Substitutions in a nanobody against toxin YoeB

Target, toxin YoeB from Candidatus Kaiserbacteria: MIIGYDRTFEKKYAKLSQKVREQFKKRRDLFIQDPYHPLLYNHALHEPYAGCRCISVTGDYRAIFYHVSDSIVRFINIGTHHELFGT

Starting nanobody, numbered sequentially along the chain: DVQLVESGGGLVQAGGSLGLSCAASGTIRSINNMGWYRQAPGKQREMVATSLSTGDTYYADSAKGRFTISRDNAKNTVYLQMNSLKPEDTAVYYCNYRITGMRRPGPSYWGQGTQVTVSS

The two are predicted to dock like this:
């Protein structure tokens, strides 16, 4: 599996605390091995993110991605649930 | 086809320990995730601990520091050592086997469950 990152993701990622960045790396490594592991809560999104999926990074932080192909995934955004979805 | 045979449930006093075992047989894939889930009355089934065939392990927050998952890949068997048990750990514990490394969800198999009851 090849993982790419959008410019928006990279900008937000760089502003995260070291703790959240390290947790994202752990969840990304888990995602590569078992993308449907229960800790990831991998699910499809609706409305402004239709065609994208979401995984949990922390209790509040989420990462949004889509499949470019069967072997290529692209992360497009990261943030708290409120920052991403306004709730 | 995968069959799971669970053993080890029972009644134990709070603060006690209990070991669970689950052996998988049939068409076993080398890249998989085996683990333990539990369901208490009136609750949804929840993950307790998982062990990937790579050796990596993952725990629910409620299990960290008290429970230890291990596996024997040669026997296709996963174990759950439960220490410092609490009444809130009372549940039916289910073994799970799932094929991993796929873009789409792989096939998942479940054991019949074993009751764990922790008395105060």
């Amino acid at each position: 599996m090849i993982i790419g990152y959008d410019r928006t993701f990279e900008k937000k990622y760089a502003k995260l605390s070291q703790k959240v960045r390290e947790q994202f790396k752990k969840r990304r490594d888990l995602f590569i091995q078992d993308p449907y592991h229960p800790l990831l809560y991998n699910h499809a999104l609706h409305e402004p993110y239709a065609g994208c999926r979401c995984i949990s990074v922390t209790g509040d932080y989420r990462a949004i991605f889509y499949h470019v192909s069967d072997s290529i995934v692209r992360f497009i955004n990261i943030g708290t649930h409120h920052e991403l979805f306004g709730t | 086809d995968v069959q799971l045979v669970e053993s080890g449930g029972g009644l134990v006093q709070a603060g006690g320990s209990l070991g669970l075992s689950c052996a998988a047989s049939g068409t076993i894939r080398s890249i998989n995730n085996m683990g333990w889930y539990r369901q208490a009355p009136g609750k949804q089934r929840e993950m307790v601990a998982t062990s990937l065939s790579t050796g990596d392990t993952y725990y629910a927050d409620s299990a960290k520091g008290r429970f230890t998952i291990s596996r024997d890949n040669a026997k296709n068997t996963v174990y759950l050592q439960m220490n410092s048990l609490k009444p809130e750990d009372t549940a039916v514990y289910y073994c799970n086997y799932r094929i991993t490394g796929m873009r789409r969800p792989g096939p998942s198999y479940w054991g019949q469950g074993t009751q764990v009851t922790v008395s105060s």

All structures and binding effects here are predictions from modelled interfaces, not measurements.

1. P105->F seems to diminish predicted affinity. The CDR3 proline rests against target Y36, and with phenylalanine the nanobody cannot be placed reliably. An aromatic partner for tyrosine sounds reasonable, but the compact proline may fit better or help shape the loop.

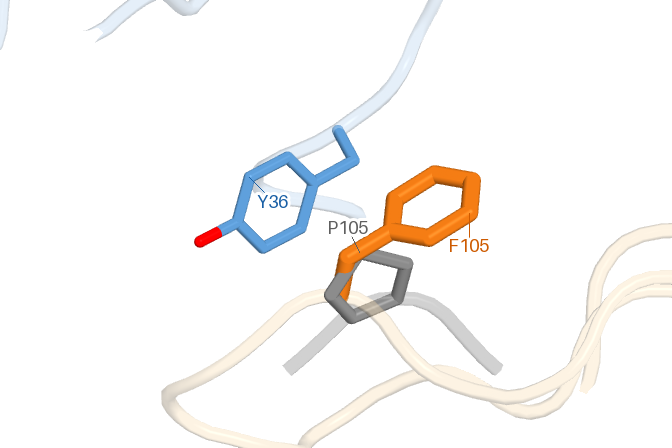
P105->F beside target Y36, with the old side chain gray, the new one orange and target residues blue. The close-ups each come from a single predicted structure, whose polar contacts are dashed; only those that persist from model to model count as bonds in the text.

2. The R103->V variant is predicted to bind about equally well. This CDR3 arginine hydrogen-bonds to target Y36 through its backbone, hydrogen-bonds to H67 and salt-bridges D70. Valine gives those up but packs against target M1, H67, D70 and S71, while binder T50 gains packing on target H37. Packing apparently compensates, but R103 stays.

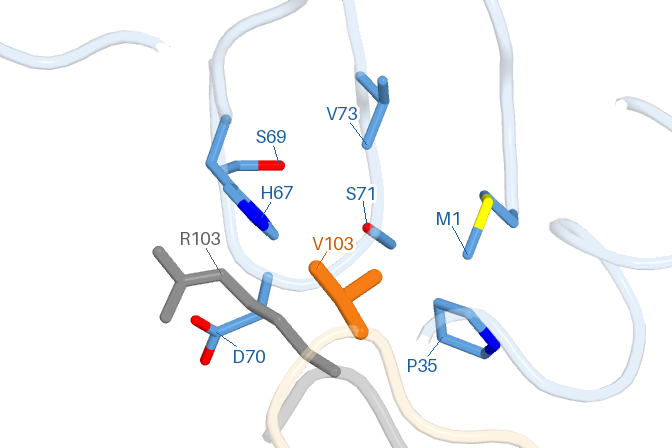
R103->V with target M1, H67, D70 and S71.

3. With T50->Q and R104->Y, the modelled complex seems more loosely bound. T50 in CDR2 hydrogen-bonds to target H37, whereas R104 in CDR3 only grazes target Y36. No dependable pose emerges. Glutamine may be too long for threonine's hydrogen bond, but we cannot separate the two substitutions.

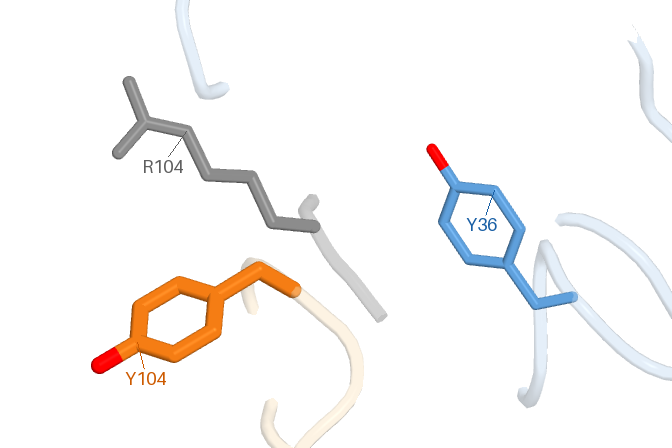
R104->Y near target Y36, overlaid on the earlier pose.

4. For N33->S, the prediction is that binding deteriorates. N33 in CDR1 hydrogen-bonds to target D34, and the serine variant's placement is uncertain. Serine can also donate a hydrogen bond, but perhaps falls short of the carboxylate.

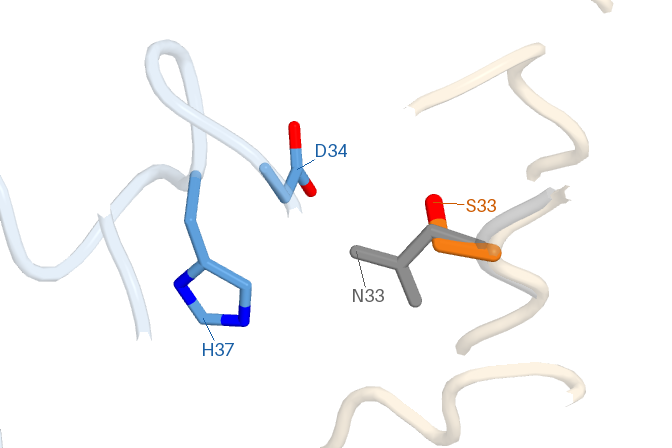
N33->S with target D34 and H37, overlaid on the earlier pose.

5. N33->Y with R103->F seems to lower predicted affinity. Aromatic rings replace the binder's polar partners for target D34 and D70, and the model finds no convincing arrangement. Since valine is tolerated at 103, losing that salt bridge is probably not the whole explanation; either ring could be too bulky.

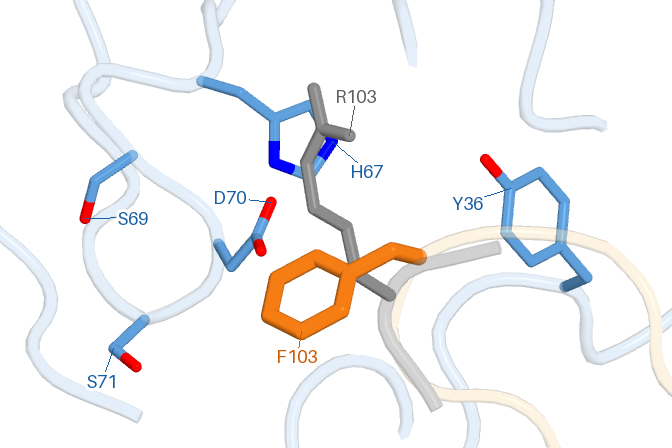
R103->F with target Y36, H67 and D70.

6. The L52->Y variant probably binds worse, by prediction. L52 in CDR2 lies against target Q33, and tyrosine leaves the docking unresolved. A medium-sized aliphatic side chain may suit this helical residue better than a long, rigid ring.

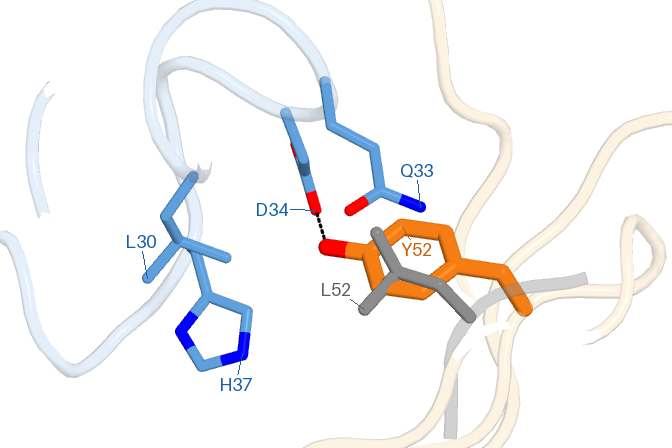
L52->Y with target L30, Q33, D34 and H37.

7. With Y58->P and R98->H, the predicted complex seems looser. Y58 in CDR2 covers target L30, H37 and L39, and R98 in CDR3 salt-bridges target D34. Proline offers much less surface, and histidine is shorter and mostly neutral. Either could explain why the pose becomes unreliable.

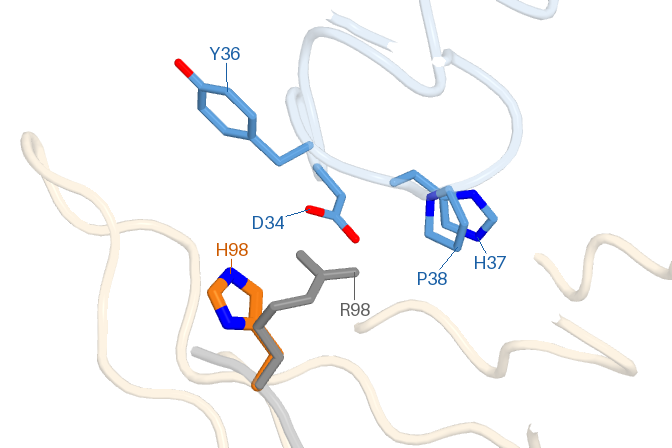
R98->H with target D34, Y36, H37 and P38, overlaid on the earlier pose.

8. The takeaway for R104->E is that predicted binding improves. Glutamate, like arginine, only brushes target Y36, but binder M102 now packs against target M1 and S71. The benefit looks indirect: reversing a charge in an arginine-rich CDR3 may let the loop settle differently. This becomes the best design so far.

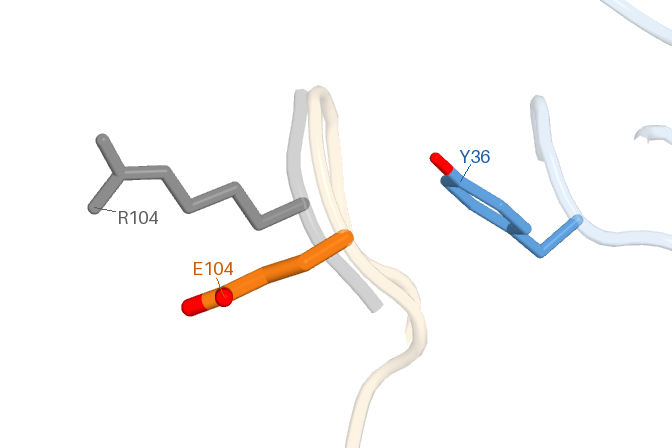
R104->E beside target Y36.

9. N33->Y with L52->S seems to cut predicted affinity sharply. The binder gives up the asparagine that bonds to target D34 and the leucine that packs on target Q33, and no trustworthy pose remains. Disturbing neighboring contacts together may compound the damage, though their shares are unknown.

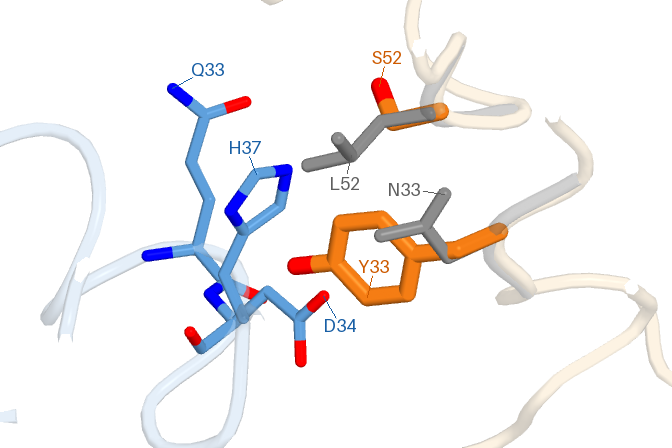
N33->Y and L52->S with target Q33, D34 and H37, overlaid on the earlier pose.

10. The Y59->V variant is expected to bind worse. Y59 in CDR2 hardly reaches target L39, so its contacts do not explain the loss or the variant's uncertain placement. It may instead support the strand carrying binder Y58.

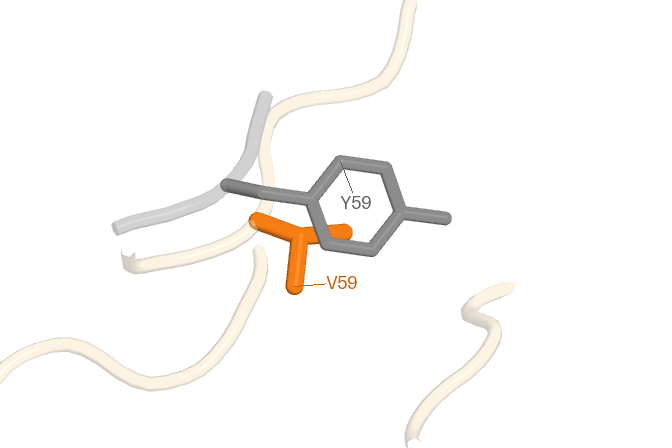
Y59->V, with no target residue close enough to draw.

11. With T50->H and P105->F, the modelled complex seems far more loosely bound. T50 both hydrogen-bonds to and packs against target H37, P105 sits on target Y36, and the variant has no well-defined pose. P105->F is already unfavorable alone; histidine may add crowding, but is never tested separately.

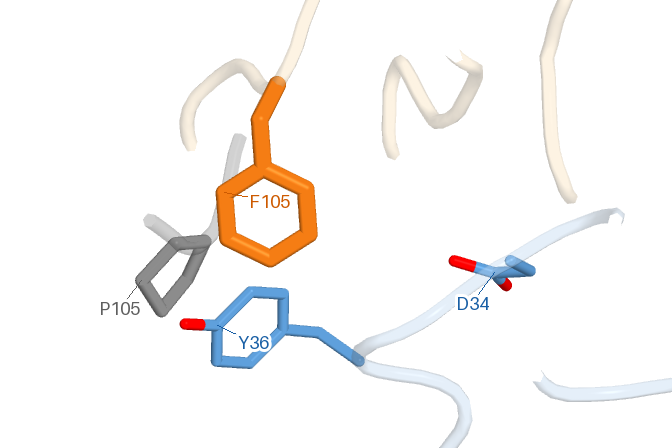
P105->F with target D34 and Y36, overlaid on the earlier pose.

12. For D56->A, the computed verdict is that binding improves. D56 in CDR2 hydrogen-bonds to target Q33, which alanine scarcely touches. The lost bond cannot itself explain a gain. Perhaps it never repays the cost of stripping water from a carboxylate, particularly with acidic target D34 nearby. We carry A56 forward alongside E104.

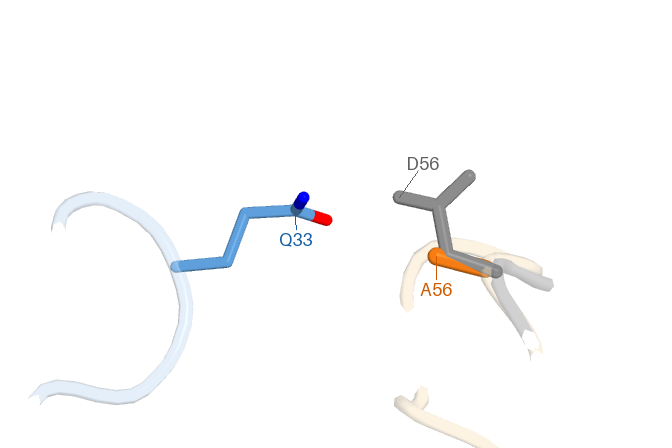
D56->A beside target Q33.

13. T100->I with M102->I seems to enhance predicted affinity. In CDR3, I100 keeps threonine's packing on target D34, while position 102 moves from target M1 and S71 to D70. Binder R103 gains a hydrogen bond to the target S69 backbone, and binder Y58 loses one to target Q33. Branched hydrophobic side chains may seat the loop more snugly, though neither earns individual credit. Both join the best design so far.

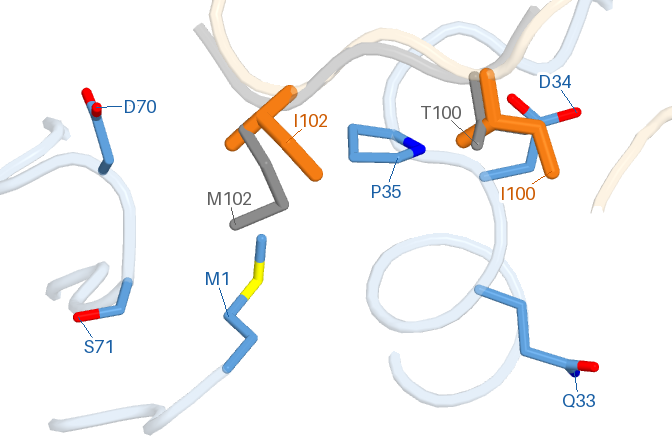
T100->I and M102->I with target M1, D34, D70 and S71.

14. The T54->S variant probably binds about equally in the model. Either residue at this CDR2 position hydrogen-bonds to target Q33, suggesting that threonine's methyl group contributes little. T54 is retained.

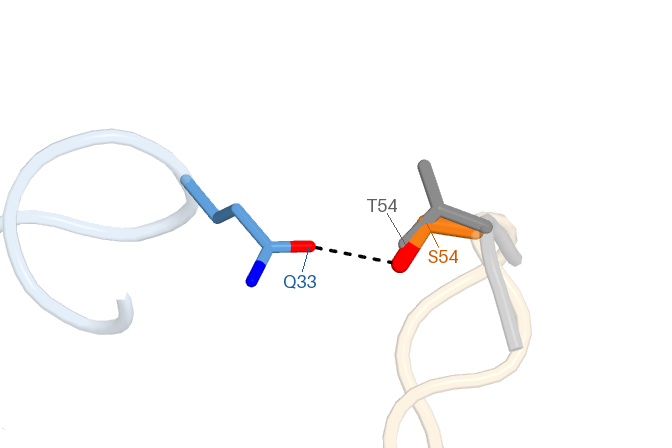
T54->S beside target Q33.

15. With R103->P, the predicted complex seems less tightly bound. Proline keeps the backbone hydrogen bond to target Y36 and packs on D70, but loses the salt bridge and the contacts with H67 and S69. Binder I102 gains packing on target P35, evidently not enough. Valine, tolerated in the starting design, still reaches H67, so lost packing or a constrained backbone may matter more than charge.

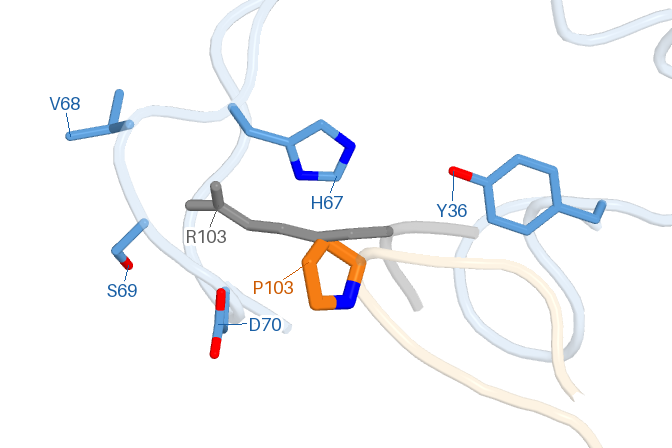
R103->P with target Y36, H67, S69 and D70.

16. The takeaway for I31->K with G101->R is that modelled binding improves. Position 31 in CDR1 makes no persistent target contact either way, and position 101 in CDR3 still only skims target P35 and Y36. Binder R103 even loses its contacts with target S69, so direct contacts do not account for the gain. Added positive charge might complement target D34 and D70 from a distance, or replacing glycine might steady the loop. Both substitutions are kept.

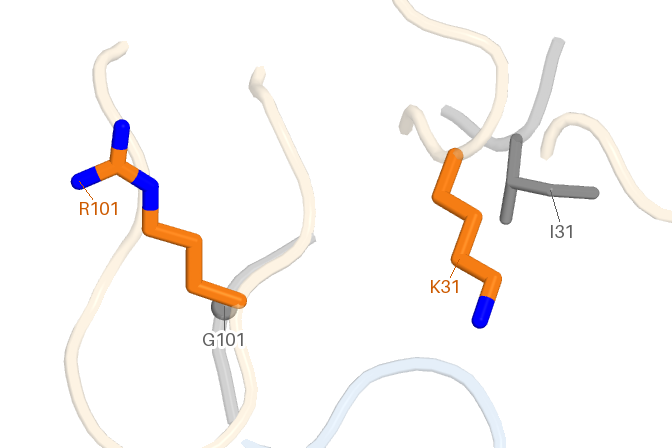
I31->K and G101->R, with no target residue close enough to draw.

17. T54->S with I99->V seems to leave predicted affinity intact. Serine again preserves the hydrogen bond to target Q33, and neither isoleucine nor valine at 99 in CDR3 engages the target consistently. Neither substitution is adopted.

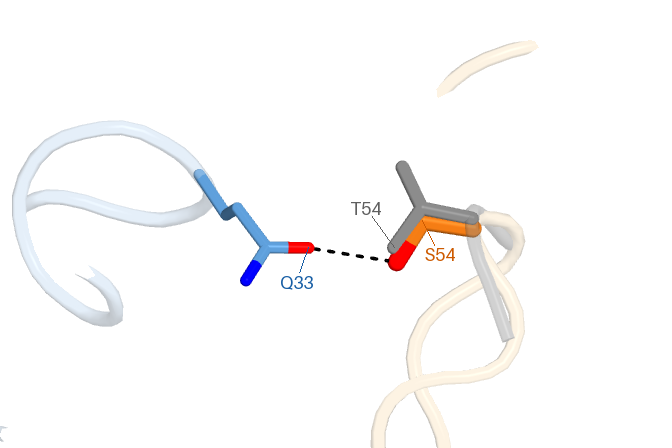
T54->S beside target Q33.

The best design overall is candidate 16, carrying I31->K, D56->A, T100->I, G101->R, M102->I and R104->E. It is predicted to bind far better than the starting nanobody, with a confidently modelled interface.

Final sequence: DVQLVESGGGLVQAGGSLGLSCAASGTIRSKNNMGWYRQAPGKQREMVATSLSTGATYYADSAKGRFTISRDNAKNTVYLQMNSLKPEDTAVYYCNYRIIRIREPGPSYWGQGTQVTVSS

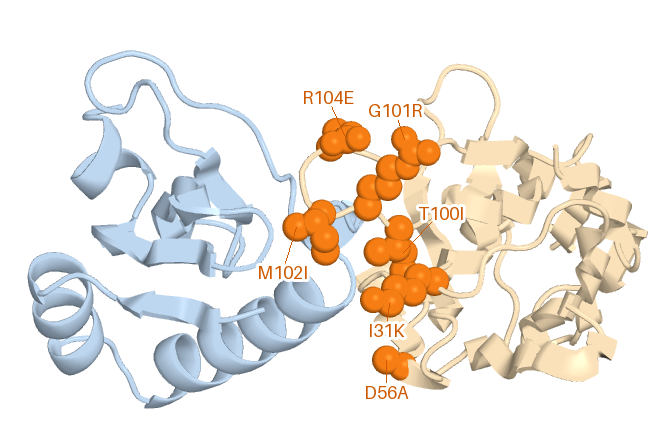
The final complex, with the target pale blue, the binder pale orange and the substituted side chains as orange spheres.

The predictions favor a binder that closely fits the target stretch from L30 to L39. Target D34 takes a hydrogen bond from binder N33 and a salt bridge from R98, with L52 and I100 packed against it. Target Q33 pairs with aliphatic L52 and a small hydroxyl residue at 54, either threonine or serine. Target H37 meets the small, polar T50, while binder Y58 and framework M47 together cover target L30, H37, P38 and L39 with aromatic and hydrophobic surface.

In CDR3, the models favor proline at 105 against target Y36, and the isoleucine pair at 100 and 102, the latter finally resting on target M1 and P35. Position 103 seems to need a side chain that reaches target H67 and D70, whether charged arginine or hydrophobic valine. The predicted gains come largely around the established contacts, from alanine at 56, glutamate at 104, the isoleucines, and the basic pair at 31 and 101.

The predictions argue against serine at 33, tyrosine at 52, valine at 59, proline at 103 and phenylalanine at 105. They also discourage tyrosine at 33, larger residues at 50, and replacing Y58 or R98, although that evidence comes only from combined substitutions.